# Edits to a minibinder against an Agromyces SMI1/KNR4 family protein

Target, an SMI1/KNR4 family protein from Agromyces: MNDEQSRSDGVAWAVLLERPELSTRPAATDAEVIAAEVELATSFPPQLRQLYLHTDGVFDRSGLWHVIWPLGDLLERNSGSAGERGAIAFGDDGTGNPFCVHRDGTVSYWSEIDAEHTFLSPDLTSFWTAWLRDDLPPH

Starting binder: PSNLSPEDRAEAEELLRELAELAREIYEKGSYKAAFNFRDVYGLAKKNFPSVTDEEIVARVRELLAENGADDAALDYYDKMMGNMLAN

Folding the sequences together gives this model.
């Protein structure tokens, strides 16, 4: 990952997270992201790392649900289940089906009912842009 | 639920009608944004009216969907969606 792509992703996240209808937690630190990667025994795709360096979660008006999970919840939700999904779950659509990012950076929707991935987006910032616009492929 | 004041019951019912409209939108459009909004409103209902049980919310929203013309396929989808949501 070169520094220019990391800076580009960071600028994109700064813009994409500035939404009046969303609430964001303060950013995670580099140390917290590294600790999460160590605990999961996997590296975060670059855009996922940059996301958490800009926010440790995006939540609804109730404060009870996160469309993008805080790292602590991400660690819990990915422990013991890595083999079945084969990707890092990082949030959900509110009905219990997680959004996942794969090692190649692609984003999918995991159906708990069908136990399978559906492709949503070639990368995470494109996913978030489409989610904000309600432009994701229907499920 | 029997414990709500008439004012609280009216406010809770307003949220439950919004849930029914969002559930219809999820079914008809497959929209992830409508799903996010549904969970948001469901969370507000639980936060604002904690004595109202999940079972009561699920049943009342189902009645409203049926009253608003949801067919058996839409109601079956609703039942599966709520089962998945509450299990997670």
């Amino acid at each position: 990952m070169n520094d220019e792509q990391s800076r580009s992703d960071g600028v994109a996240w700064a813009v994409l997270l500035e939404r009046p209808e969303l609430s964001t937690r303060p950013a995670a630190t580099d140390a917290e992201v590294i600790a999460a990667e160590v605990e999961l025994a996997t590296s975060f795709p670059p855009q996922l790392r940059q996301l958490y360096l800009h926010t440790d979660g995006v939540f609804d008006r109730s404060g009870l649900w996160h469309v993008i999970w805080p790292l602590g919840d991400l660690l819990e939700r990915n422990s013991g289940s890595a083999g079945e999904r084969g990707a890092i779950a990082f949030g959900d659509d509110g009905t219990g089906n997680p959004f996942c990012v794969h090692r190649d950076g692609t984003v999918s929707y995991w159906s708990e009912i069908d136990a399978e991935h559906t492709f949503l987006s070639p990368d995470l910032t494109s996913f978030w842009t489409a989610w904000l616009r309600d432009d994701l492929p229907p499920h | 639920p029997s414990n709500l004041s008439p004012e609280d019951r009216a406010e809770a019912e307003e949220l439950l009608r919004e849930l029914a409209e969002l559930a219809r939108e999820i079914y008809e459009k497959g929209s992830y944004k409508a799903a996010f909004n549904f969970r948001d409103v469901y969370g507000l209902a639980k936060k604002n009216f904690p004595s109202v049980t999940d079972e009561e919310i699920v049943a009342r929203v189902r009645e409203l969907l049926a009253e608003n013309g949801a067919d058996d396929a839409a109601l079956d989808y609703y039942d599966k969606m709520m089962g998945n949501m509450l299990a997670n």

All structures and binding effects described here are computed predictions, not experimental findings.

1. After V to L at position 41 and G to Y at position 43, the binder likely bound more loosely than the starting design. In binder helix 2, V41 had made no steady target contact, and G43 had only grazed target S62 and L64. The variant could not be placed reliably on the target. Tyrosine may have crowded that loop, but the edits were not tested separately, and both were dropped.

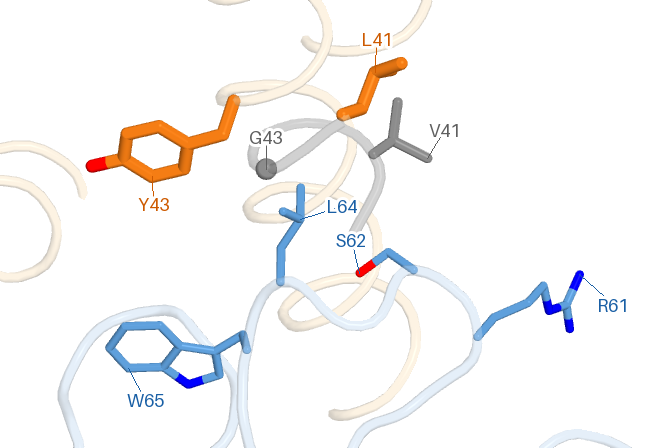
G to Y at position 43 and V to L at position 41 near target R61, S62, L64 and W65, with old side chains gray, new ones orange and target residues blue. Throughout, dashed lines are the polar contacts of just the one model drawn; the text counts only contacts that most of the models share.

2. A to M at position 74 seemed to leave predicted affinity about where it was. Neither side chain at this helix 4 site made steady contact with the target. Elsewhere, binder D40 lost its salt bridge to target R61, and binder K47 its hydrogen bond to the target S62 backbone, apparently at little cost. The edit was not kept.

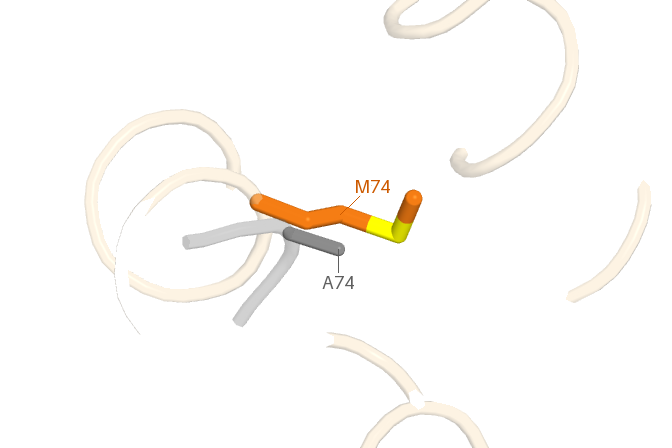
A to M at position 74, with no target residue near enough to be drawn.

3. The binder with R to D at position 39 and N to L at position 84 was predicted to fall far short of the best design so far. Binder R39, in helix 2, had lain against target W65 and G94, while binder N84, in helix 4, had hydrogen-bonded to target N97 and the T95 backbone. No dependable complex emerged. Aspartate brings negative charge to an acidic region and leucine's side chain cannot hydrogen-bond, so either could have been responsible.

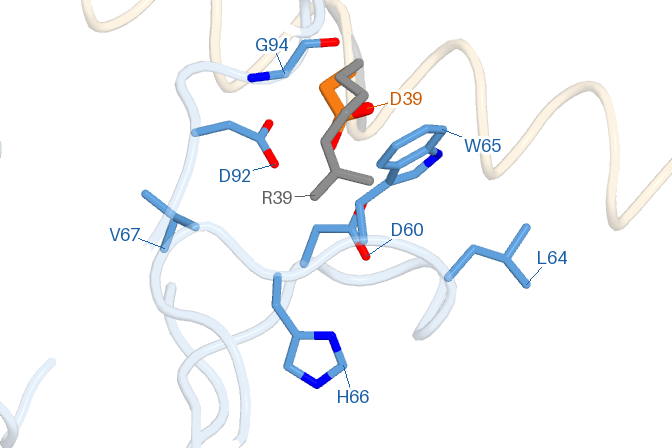
R to D at position 39, laid onto the earlier pose, near target W65, D92 and G94.

4. R to A at position 39 with G to E at position 43 gave a weaker predicted hit than the best design so far. Its position on the target was uncertain. Alanine removed the long side chain that had covered target W65 and G94, and glutamate added an acid in the vicinity of target D60. Either change may have contributed.

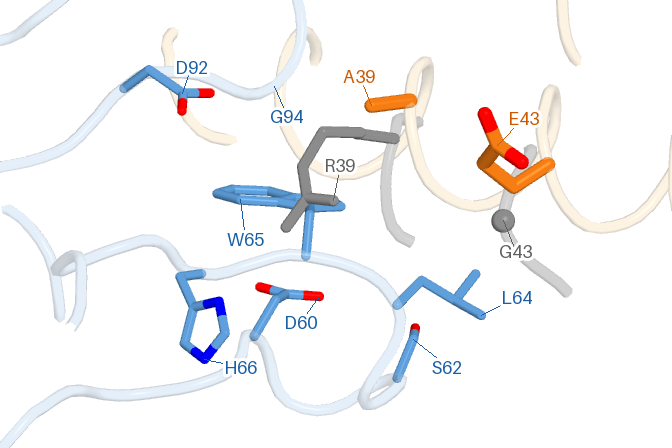
R to A at position 39 and G to E at position 43, near target D60, S62, W65 and G94.

5. After K to E at position 33 and R to K at position 39, the binder likely bound far more loosely. Binder K33, in helix 2, had rested on target W131 and D134 and hydrogen-bonded to the L132 backbone. The new arrangement was unresolved. Glutamate might have repelled target D134, or lysine, lacking arginine's flat guanidinium group, might have fitted target W65 less well.

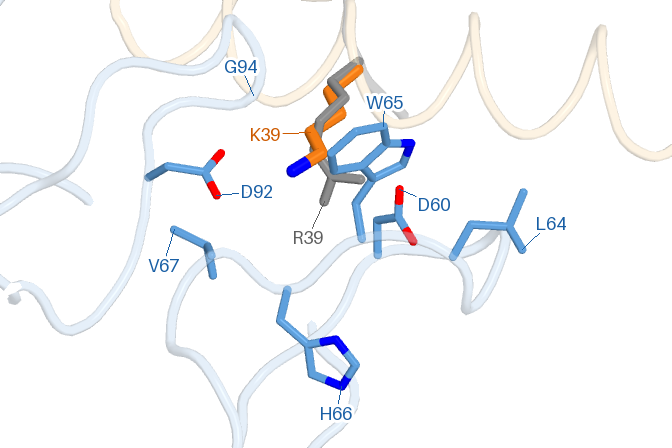
R to K at position 39, laid onto the earlier pose, near target W65, D92 and G94.

6. It seemed that K to R at position 29 with K to F at position 33 left predicted affinity much lower. Binder K29, in helix 1, had only brushed target P138. Phenylalanine at 33 gave up both the positive charge beside target D134 and the side-chain hydrogen-bond donor. That was a plausible cause, although the edits were paired and no reliable complex was obtained.

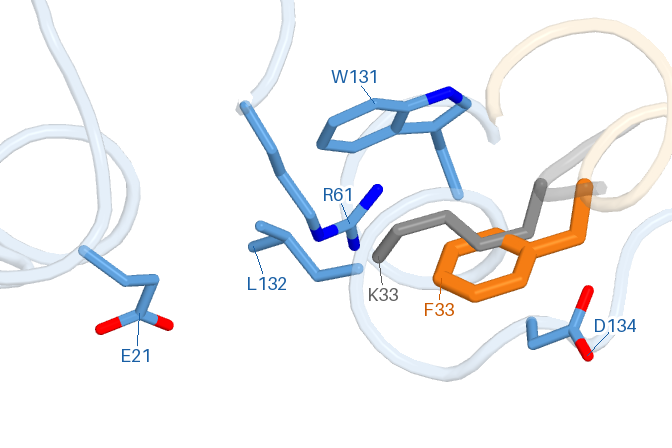
K to F at position 33, near target W131, L132 and D134.

7. The binder with G to Y at position 30 was predicted to underperform the best design so far by a wide margin. Binder G30 sat in the loop between helices 1 and 2, lightly touching target P138 and H139. The variant found no convincing placement. The turn may have needed glycine's backbone freedom, or lacked room for a ring.

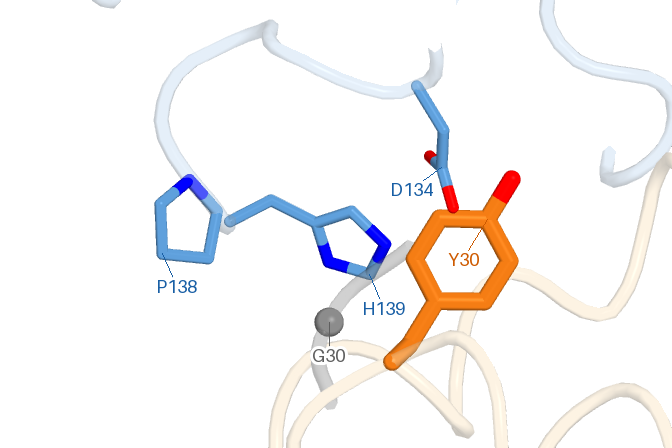
G to Y at position 30, laid onto the earlier pose, near target D134, P138 and H139.

8. M to L at position 85 produced a much weaker predicted hit. Binder M85, in helix 4, had pressed against target T95, with a hydrogen bond between their backbones. Although leucine is also hydrophobic, the binding geometry became uncertain, suggesting that methionine's flexible, unbranched shape mattered.

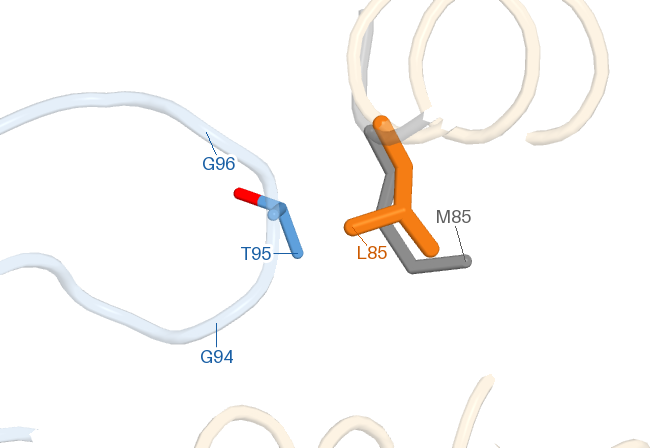
M to L at position 85, laid onto the earlier pose, near target G94, T95 and G96.

9. After M to F at position 85, the binder likely bound much more loosely. No trustworthy complex was modelled. A rigid ring may have been unable to settle against target T95 as methionine had, and the starting design remained the best design so far.

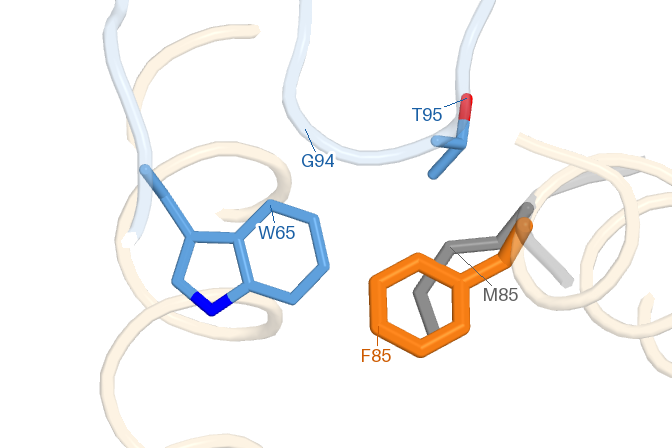
M to F at position 85, near target W65, G94 and T95.

10. I to V at position 26 with Y to W at position 32 appeared to lower predicted affinity. Binder I26, in helix 1, had made only slight contact with target H139. Binder Y32, in helix 2, had nestled among target F99, Y109, L120, L136, P138 and H139 and hydrogen-bonded to the P137 backbone. The variant's placement was doubtful. Tryptophan is bulkier and lacks the hydroxyl, so it may have fitted poorly, though an effect of valine could not be excluded.

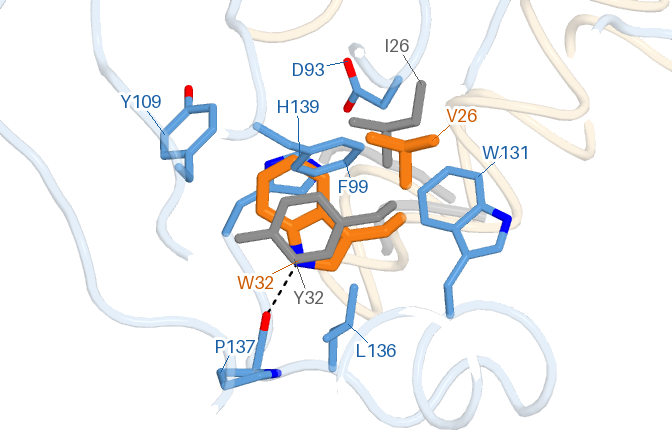
Y to W at position 32 and I to V at position 26, near target F99, Y109, L136, P137 and H139.

11. The binder with F to E at position 36 was predicted to outbind the best design so far. Binder F36, in helix 2, had touched target L22, D60, V67 and W131. Glutamate instead lay against target W65 and W131, keeping the backbone hydrogen bond to target D93. Binder D40 exchanged its salt bridge with target R61 for hydrogen bonds to target S62 and W65, and binder K47 lost its bond to the S62 backbone. These rearranged polar contacts may have outweighed the loss of the ring. The edit was carried forward.

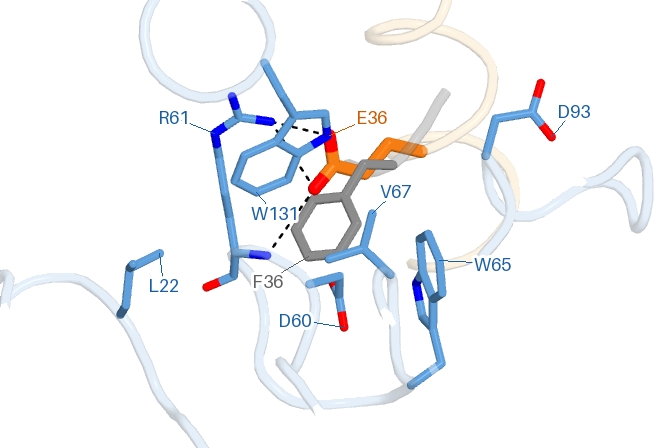
F to E at position 36, near target L22, D60, W65, V67 and W131.

12. G to V at position 30 with D to Q at position 40 made a far weaker predicted hit than the trial 11 design. There, binder G30 had formed a backbone hydrogen bond with target H139, and binder D40 had bonded to target S62 and W65 despite the nearby like charge of target D60. Glutamine removed that repulsion, yet no credible complex resulted. Valine may have strained the turn, in keeping with trial 7, or the longer glutamine may have disturbed the hydrogen bonds.

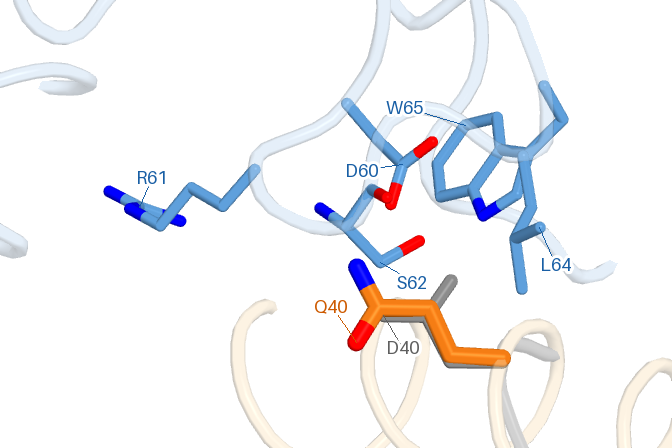
D to Q at position 40, laid onto the earlier pose, near target D60, R61, S62 and W65.

13. After R to K at position 39 and M to I at position 85, the binder likely bound far more loosely. Binder R39 had covered target W65 and G94 and hydrogen-bonded to the G94 backbone, while binder M85 had rested on target T95. The variant could not be positioned with confidence. Branched isoleucine may have suited T95 poorly, as leucine apparently had, but lysine could also have contributed.

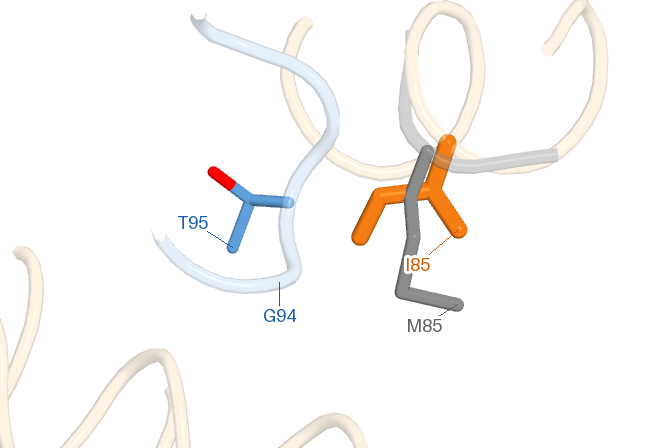
M to I at position 85, laid onto the earlier pose, near target G94 and T95.

14. It seemed that L to A at position 19 with E to F at position 36 left predicted affinity much higher, and both edits were carried forward. The restored F36 lay against target W65, V67 and W131, without the backbone bond to D93. Binder S31 and K33 gained hydrogen bonds to target D134, and K33 another to the L132 backbone. Binder Y32 lost contact with target Y109, binder A35 with target D93, and binder D40 lost its bond to target S62. Because position 36 had reverted, only A19 distinguished this design from the start, over which it was also predicted to be far better. Neither residue at position 19, in helix 1, steadily touched the target, so direct contacts did not explain the gain. Alanine may have let the binder's helices settle differently.

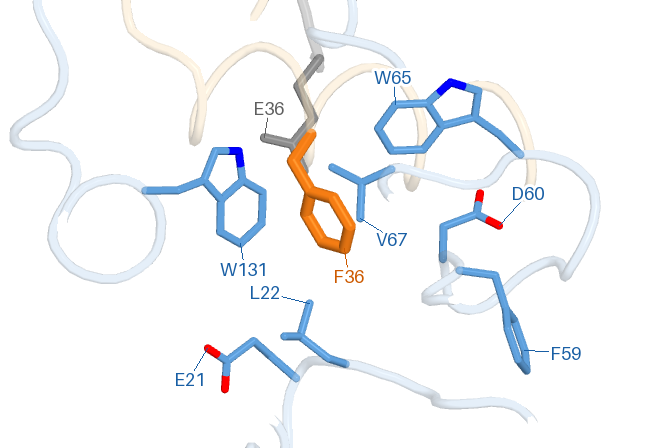
E to F at position 36, near target L22, W65, V67 and W131.

15. The binder with M to R at position 85 was predicted to fall well below the best design so far. Methionine had still rested on target T95, whereas the arginine variant had no well-defined placement. Arginine is also long and flexible, so its bulky, charged tip may have been the obstacle.

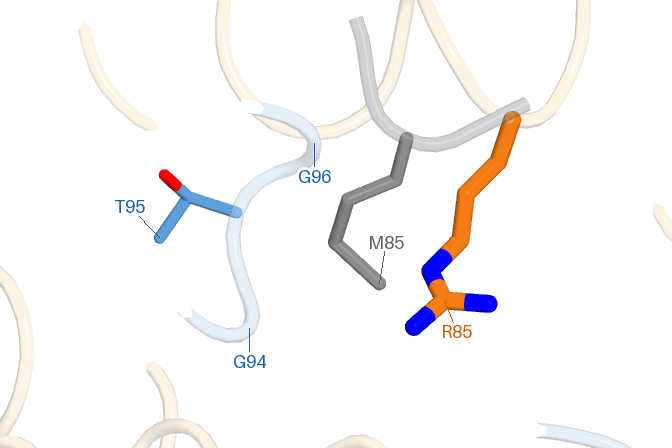
M to R at position 85, laid onto the earlier pose, near target G94, T95 and G96.

16. A to E at position 35 yielded a much weaker predicted hit. Binder A35, in helix 2, had sat against target G94. No reliable complex was found with glutamate, which may have been too large for this close approach and repelled by neighbouring target D93.

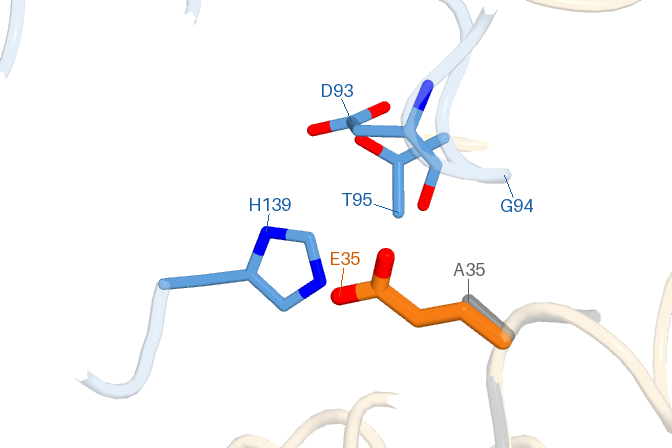
A to E at position 35, laid onto the earlier pose, near target D93, G94 and T95.

The best design overall came from trial 14. It differed from the start only by L to A at position 19, was predicted to bind far better, and had a confidently modelled interface.

Final binder: PSNLSPEDRAEAEELLREAAELAREIYEKGSYKAAFNFRDVYGLAKKNFPSVTDEEIVARVRELLAENGADDAALDYYDKMMGNMLAN

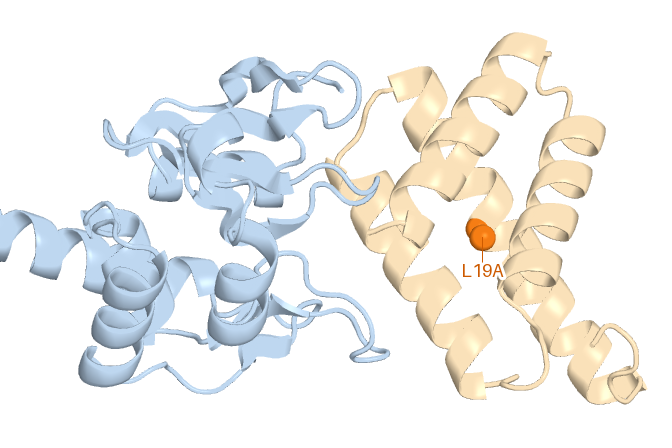
The final complex, with the target pale blue, the binder pale orange and the side chain that differs from the start as orange spheres.

For this target, the predictions favored an interface carried by binder helix 2. Y32 lay among target F99, L136, P138 and H139, K33 met target W131, L132 and D134, and R39 covered target W65 and formed a salt bridge with target D92. D40 paired with target R61. Replacements for this tyrosine and these charged residues fared worse, though always alongside another edit. Position 36, facing target W65 and W131, accepted glutamate or phenylalanine: glutamate did better with L19, but the best predicted combination was F36 with a small alanine at 19, away from the interface.

In helix 4, the predictions favored methionine at 85 against target T95, supported by M81 and the hydrogen-bonding N84. They argued most directly against branched, aromatic or charged replacements for M85, a bulky residue in place of G30, and glutamate in place of the small A35 beside the target's acidic loop.